A binder for this site on the aldehyde-activating protein from Seohaeicola zhoushanensis faces mixed chemistry. Aromatic rings that call for nonpolar cover lie among serines and charged side chains that need polar partners if they are buried. The structures and effects on binding described here are a prediction model's presumably reasonable guesses, not measurements.

Target: MRFTLRDAPESFGACHCTICQRISGGVNLSFNVEAAQIEITGLDAVRSYRSSEWAERSFCGTCGANLWYRSVTPSDAPHGYSIAFGALDDKSGMVFAKEICVETKPAAYAFAGTHPRLTSEEAFA

Starting binder: QYLEVSFDAQGRLIVTERERVNGRREPPEGVHRVDERVSRRDQRMLRRMARRANRSADRGNYFPHFQFYQYLELLFPR

The two are predicted to dock like this:
């Protein structure tokens, strides 16, 4: 399977919510795109896990790579995707720009830098 | 698509998505009911997020809809 992005953002961030920690095995690094920005081929190889009534998280069934999160909506029309930073072939030029859901981050490690560190409430306000 | 957020008498969330055509409301494209009470603080947050999403939808931008559902997963992780 492969995916391509149109007008991909130049930044990414960390989400420290407990679901993201478990899915990633530590730290979830990702960035958001609108549904119109992504094209996917080889969907047969994609495996998905319904993490809640509101979300589906996907990985490659061939290599196990974490791929993306998408919204699950009442109309079945996804509005966007959160793309795993590690799934990109070309990461050049991208900047680590923020952390969210920091109220559930383990104290055991920290990212360097002066970027925003937001609680879930602050990030979605 | 417009997000409609309402709460029943017990404070349980109802999320509806629908289109508007020529200023008229269409029947819902989908409705989801959550069998869990939502605090008044979270009710205010969800209403605010829905209003923001609907303003953005008038401009063809559905990213705030995506953020609304991301927040719902945080509130209702199962």
């Amino acid at each position: 399977m492969r995916f391509t992005l149109r007008d991909a953002p130049e930044s990414f961030g960390a989400c420290h919510c407990t679901i993201c920690q478990r899915i990633s095995g530590g730290v979830n690094l990702s960035f958001n795109v609108e549904a119109a920005q992504i094209e996917i081929t080889g969907l047969d190889a994609v495996r998905s896990y319904r993490s809640s009534e509101w979300a589906e998280r996907s990985f490659c069934g061939t290599c196990g790579a974490n791929l993306w999160y998408r919204s699950v909506t009442p109309s079945d029309a996804p509005h966007g995707y959160s793309i795993a930073f590690g799934a990109l072939d070309d990461k050049s030029g991208m900047v680590f720009a923020k952390e969210i859901c920091v109220e559930t981050k383990p104290a055991a490690y920290a990212f360097a830098g002066t970027h925003p560190r937001l609680t879930s409430e602050e990030a979605f306000a | 698509q417009y997000l409609e957020v309402s709460f029943d008498a017990q404070g349980r969330l109802i999320v509806t998505e629908r289109e508007r055509v020529n200023g008229r409301r269409e029947p819902p494209e989908g409705v989801h009911r959550v069998d869990e009470r939502v605090s008044r603080r979270d009710q205010r947050m969800l209403r605010r997020m829905a209003r923001r999403a609907n303003r953005s939808a008038d401009r063809g931008n559905y990213f705030p809809h995506f953020q609304f559902y991301q927040y719902l997963e945080l509130l209702f992780p199962r």

The binder lays its second helix across the site, flanked by its strands and first helix. Every mutation is in the binder, and each mutant is built from and compared with the incumbent, the best design so far.

## Mutant 1: second helix and tail

F63S+P77L+R78Y brings a large predicted loss. The binder's Phe63 rests on target Asn32, while Pro77 and Arg78 only graze the area around target Ser52. The mutant has no reliable pose, so the loss cannot be traced to particular contacts.

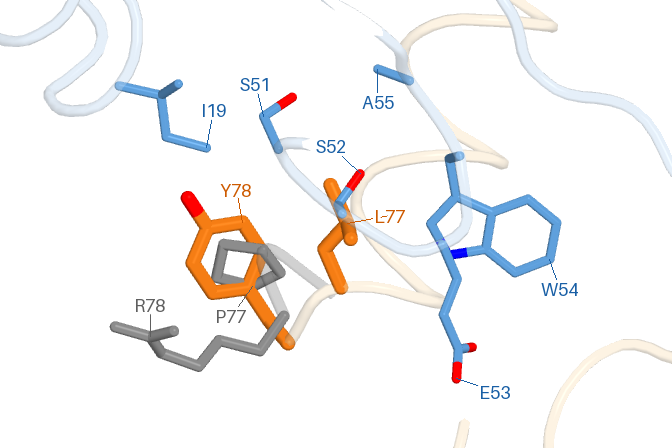
R78Y and P77L, overlaid on the incumbent's pose near target Ile19, Ser52 and Glu53, with old side chains gray, new ones orange and target residues blue. The close-ups each come from a single predicted structure, whose polar contacts are dashed; the discussion ignores those that don't recur across predictions.

## Mutant 2: charges

With H32E+R41Y+Q67E, predicted affinity falls. In the incumbent, His32 hydrogen-bonds to target Glu53, Arg41 pairs with target Glu121, and Gln67 touches target Phe124. The mutant's placement is uncertain, but adding negative charge and removing a cation plausibly suits these glutamates poorly.

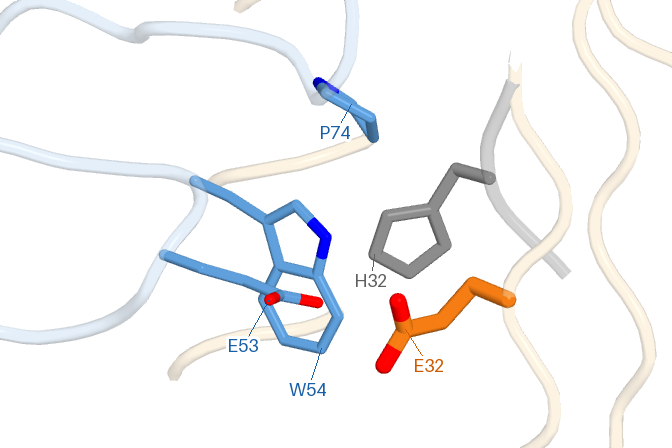
H32E beside target Glu53, Trp54 and Pro74.

## Mutant 3: position 63

F63L is expected to enhance affinity. Phenylalanine in this helical position touches only target Asn32, whereas leucine also reaches Val33 and Glu34. The neighboring binder Tyr62 gains a backbone hydrogen bond to target Glu34, suggesting that the smaller side chain lets the helix settle against this strand. The mutant becomes the incumbent.

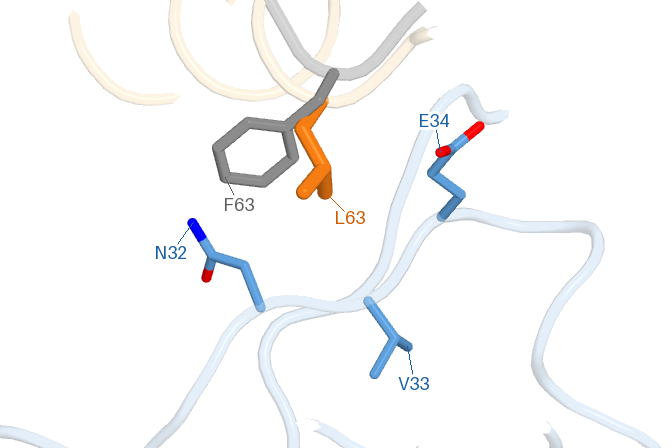
F63L beside target Asn32, Val33 and Glu34.

## Mutant 4: position 69

Y69W makes the modelled interface deteriorate sharply. The binder's Tyr69 nestles among target Trp54, Ser71, Thr73, Pro74 and His79. Tryptophan loses the last two, and the binder's Val15 and Glu17 also come off target Pro74. The larger ring probably fits this loop badly.

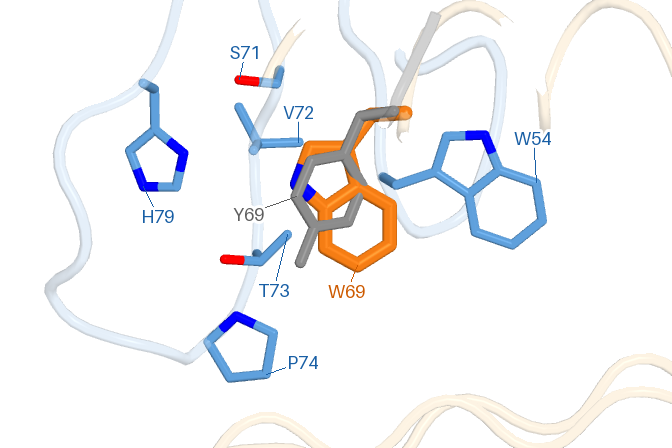
Y69W among target Trp54, Ser71, Thr73, Pro74 and His79.

## Mutant 5: position 76

F76Y leaves predicted affinity essentially unchanged. Either ring in the binder's tail merely brushes target Ser52 and Trp54, and the added hydroxyl finds no hydrogen-bond partner on the target. Phe76 stays.

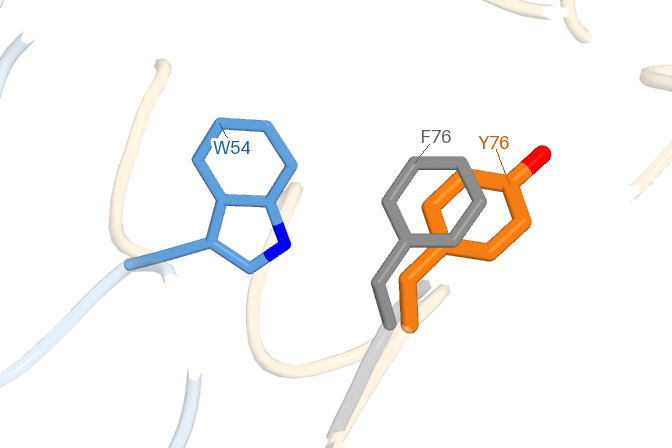
F76Y near target Trp54.

## Mutant 6: positions 1, 29 and 74

Q1V+E29K+L74I yields a predicted gain. Valine gives up Gln1's hydrogen bond to target Ser75, which Lys29 touches just as glutamate did. In the second helix, Ile74 keeps target Cys101 and Phe124 and exchanges Cys17 for Ser120. No single mutation can take the credit, and all three are carried forward.

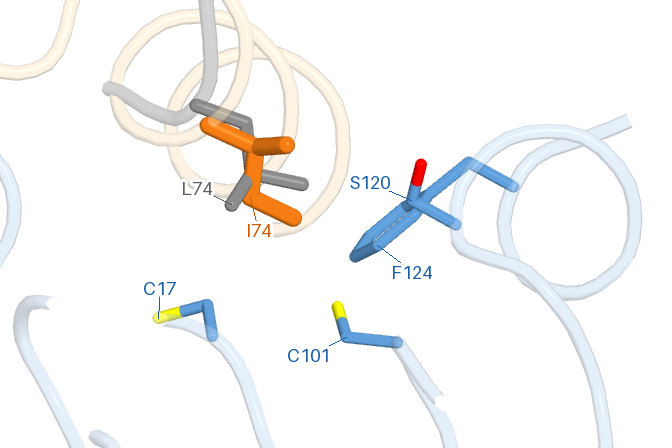
L74I among target Cys17, Cys101, Ser120 and Phe124.

## Mutant 7: two helix aromatics

V1E+F66Y+Y71A is expected to reduce affinity greatly. The binder's Val1 is peripheral, but Phe66 is surrounded by target residues, including Tyr69, Gly80 and Tyr81, and Tyr71 covers target Ser120 and Phe124. A crowded hydroxyl or a missing ring could be responsible, though no dependable pose emerges to show which.

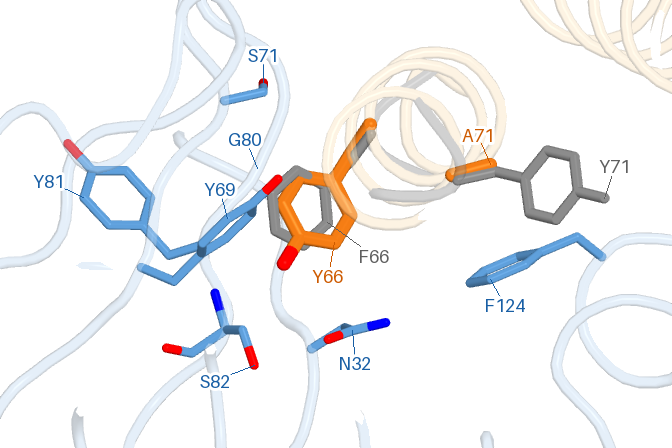
F66Y and Y71A with target Tyr69, Gly80, Tyr81 and Phe124.

## Mutant 8: positions 65, 73 and 78

Predicted affinity falls steeply with H65F+E73S+R78E. The binder's Glu73 forms a salt bridge with target Arg57 and hydrogen bonds to Ser51 and Ser52. Serine bonds to target Trp54 and Tyr69 instead, but cannot replace the charge. Position 65 also leaves target His79 for Pro74 and Ala77, and position 78 loses a backbone bond to target Glu53, so the cause may be shared.

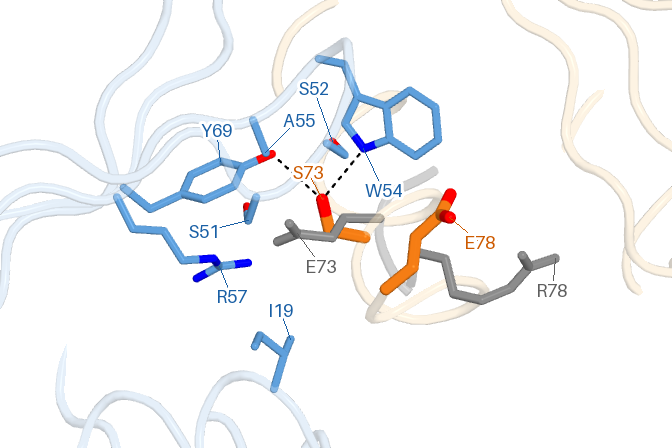
E73S and R78E near target Ser51, Ser52, Trp54 and Arg57.

## Mutant 9: both helices

The modelled interface deteriorates badly under R52W+Q67A+L72R. The binder's Arg52 hydrogen-bonds to the backbone of target Phe124 and Ala125, Gln67 touches that same phenylalanine, and Leu72 lies against target Trp54. The mutant cannot be placed with confidence, but it may sacrifice both polar anchoring and nonpolar cover.

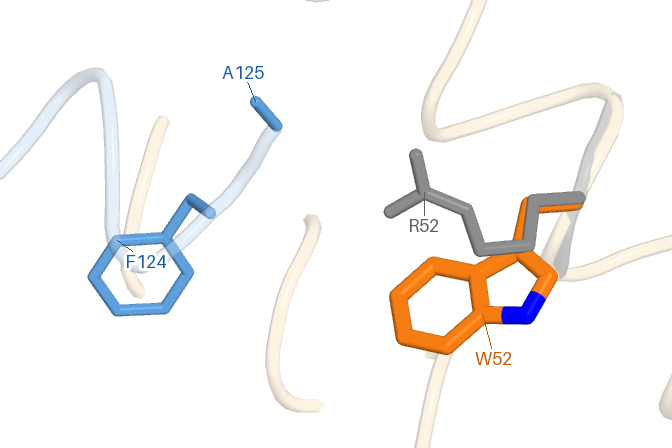
R52W, overlaid on the incumbent's pose beside target Phe124 and Ala125.

## Mutant 10: positions 66, 74 and 77

F66V+I74L+P77M produces no clear predicted gain or loss. Of Phe66's many partners, valine retains only target His79 and Gly80. Leu74 sits more loosely than isoleucine, and Met77 touches target Ile19 as proline did. The contacts do not explain why so much lost packing is tolerated. The incumbent stands.

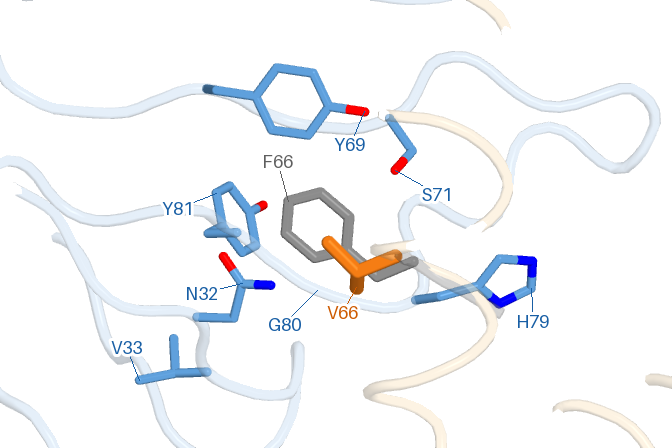
F66V near target Tyr69, His79, Gly80 and Tyr81.

## Mutant 11: strands and a loop

With Y2L+E26Q+H32L, the modelled interface improves. Binder positions 2 and 26 make no lasting target contact before or after. Leu32 gives up histidine's contacts with target Glu53 and Pro74 and rests on Trp54 alone, a ring that binder Glu73 now hydrogen-bonds to and Phe76 packs against. Better enclosure of the tryptophan is a plausible cause, although H32L is not isolated. All three mutations enter the incumbent.

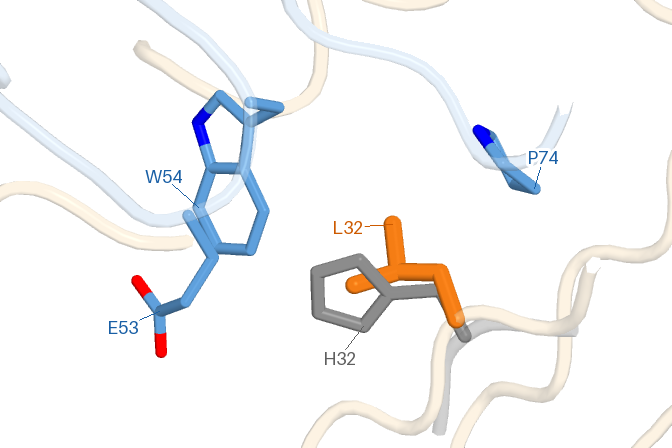
H32L beside target Glu53, Trp54 and Pro74.

## Mutant 12: small polar side chains

A large predicted loss follows E17S+H65N+Y69N. Shortening the binder's Glu17 removes hydrogen bonds to target Ser75 and His79. Both asparagines lose the packing that the original rings made on His79. Asn69 adds a hydrogen bond to the backbone of target Thr73, but that apparently cannot compensate for uncovering the loop.

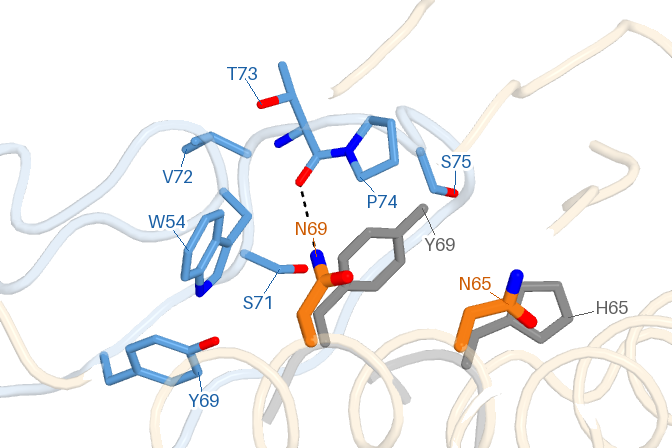
Y69N and H65N near target Ser71, Thr73, Pro74 and Ser75.

## Mutant 13: position 70

Q70F is expected to reduce affinity. The binder's Gln70 hydrogen-bonds to target Asn32 and Tyr69 while touching Phe124. Phenylalanine keeps the packing and reaches target Cys15 and Cys20, but forms neither bond. The polar amide seems to be worth more here than extra nonpolar contact.

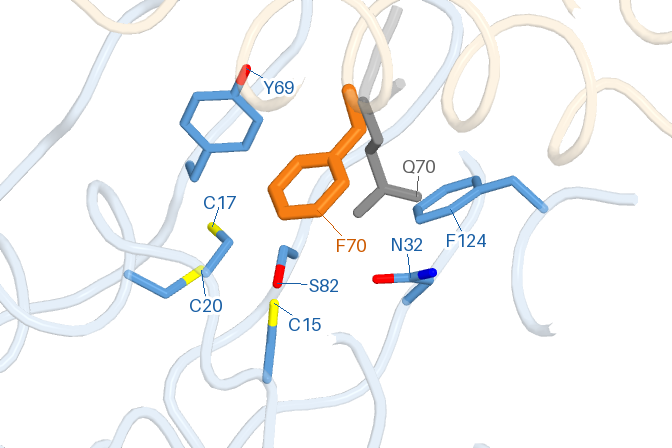
Q70F among target Cys15, Cys20, Asn32, Tyr69 and Phe124.

## Mutant 14: terminus and third strand

V1I+G30A+V31L makes predicted affinity fall a long way. All three original residues only skim the target. Ile1 now reaches target Ala77, Ala30 presses on Pro74 and Ser75, and Leu31 loses touch. The binder's Glu17 and Tyr69 both leave target Pro74, so the added bulk may disturb how this loop is held.

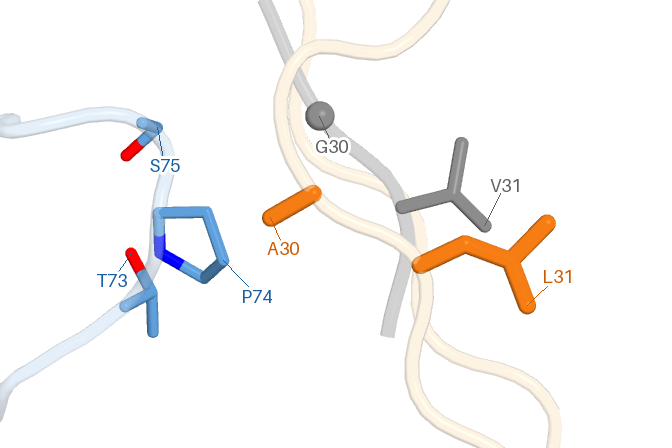
G30A and V31L beside target Thr73, Pro74 and Ser75.

## Mutant 15: position 32

L32F causes a large predicted loss. Where leucine touches only target Trp54, phenylalanine also contacts Glu53 and Pro74. However, the binder's Arg78 loses its salt bridge to target Glu53 and its packing on Ser52 and Trp54. The ring appears to gain its contacts at the tail's expense.

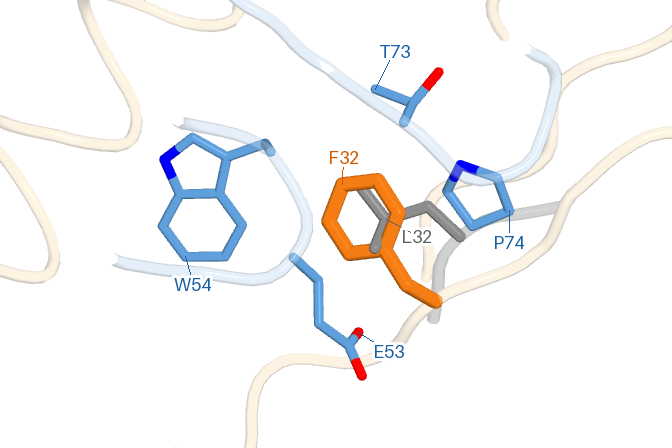
L32F beside target Glu53, Trp54 and Pro74.

## Mutant 16: position 71

The modelled interface deteriorates with Y71R. Arginine keeps tyrosine's contact with target Phe124 and adds a hydrogen bond to Ser120, but the binder's Met45 comes away from target Phe124 and Ala125. A charged side chain probably supports this nonpolar cluster less well than a ring.

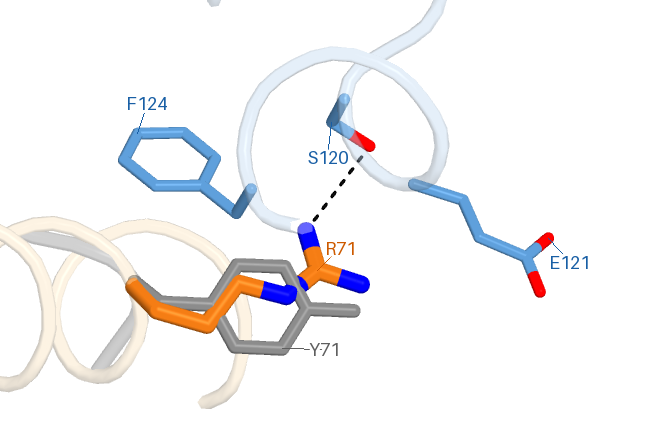
Y71R near target Ser120, Glu121 and Phe124.

## Mutant 17: positions 32, 62 and 63

L32Y+Y62L+L63I is expected to reduce affinity severely. Tyr32 adds hydrogen bonds to the backbone of target Glu53, Val72 and Thr73, yet the binder's Arg78 again loses its salt bridge, echoing L32F. Position 62 trades packing on target His79 for Glu34, while Ile63 keeps leucine's partners. Bulk at position 32 is a likely contributor.

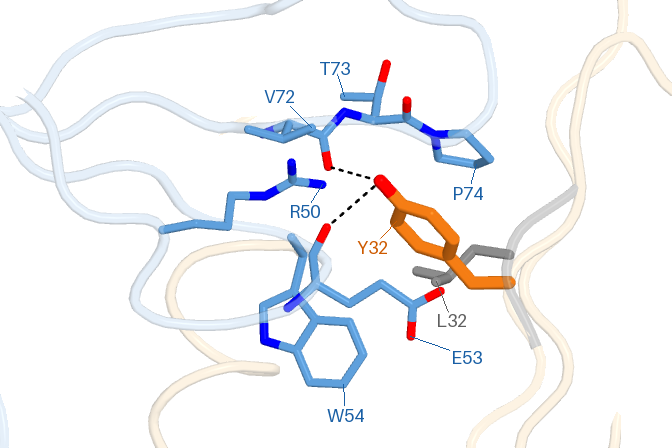
L32Y among target Glu53, Trp54, Val72 and Thr73.

## Mutant 18: positions 32, 70 and 73

For L32F+Q70K+E73V, the predicted loss is large. Phe32 again spreads onto target Glu53 and Pro74. Lys70 keeps glutamine's hydrogen bond to target Asn32 but not the one to Tyr69. Val73 touches target Tyr69 and forfeits glutamate's bonds to Ser52, Trp54 and Arg57. Since L32F alone is so costly in the model, the share of the other two is unknown.

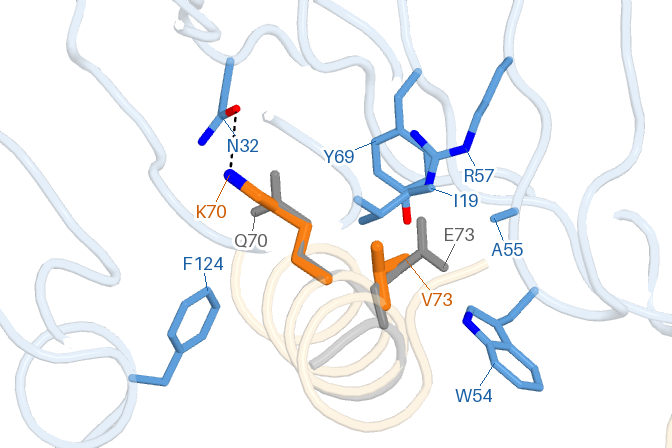
E73V and Q70K near target Asn32, Trp54, Arg57 and Tyr69.

## The resulting design

The best design overall is mutant 11, which carries Q1V+Y2L+E26Q+E29K+H32L+F63L+L74I. Its interface is modelled with confidence, and its predicted affinity is far above that of the starting binder.

Final binder: VLLEVSFDAQGRLIVTERERVNGRRQPPKGVLRVDERVSRRDQRMLRRMARRANRSADRGNYLPHFQFYQYLEILFPR

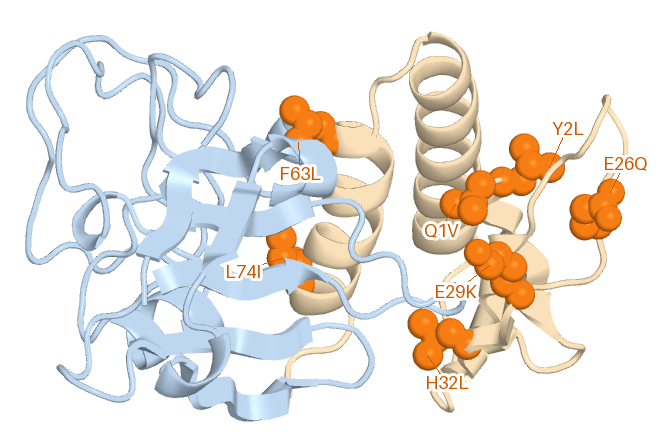
The final complex, with the target pale blue, the binder pale orange and side chains that differ from the start as orange spheres.

## What this target wants

The predictions favor nonpolar cover for two target rings. Trp54 is met by the binder's Leu32, Val34, Leu72 and Phe76, and Phe124 by Met45, Met49, Tyr71 and Ile74. Size matters: leucine is preferred to phenylalanine at binder positions 32 and 63, and tyrosine to tryptophan at 69. The binder's Phe66 packs extensively, although one mutant with valine there holds level.

The favored designs also keep their polar partnerships. Binder Gln70 bonds to target Asn32 and Tyr69, and binder Glu17 to target Ser75 and His79. The binder's Glu73, Arg78 and Arg41 pair with target Arg57, Glu53 and Glu121 respectively, and binder Arg52 holds the target's terminal backbone. Of these, only Gln70 is tested alone.

The predictions argue against bulky aromatics at binder position 32, phenylalanine at 70, arginine at 71 and, less certainly, added bulk beside target Pro74. Here a new contact often comes with the loss of a neighbor's, so each mutation is best judged across the whole interface.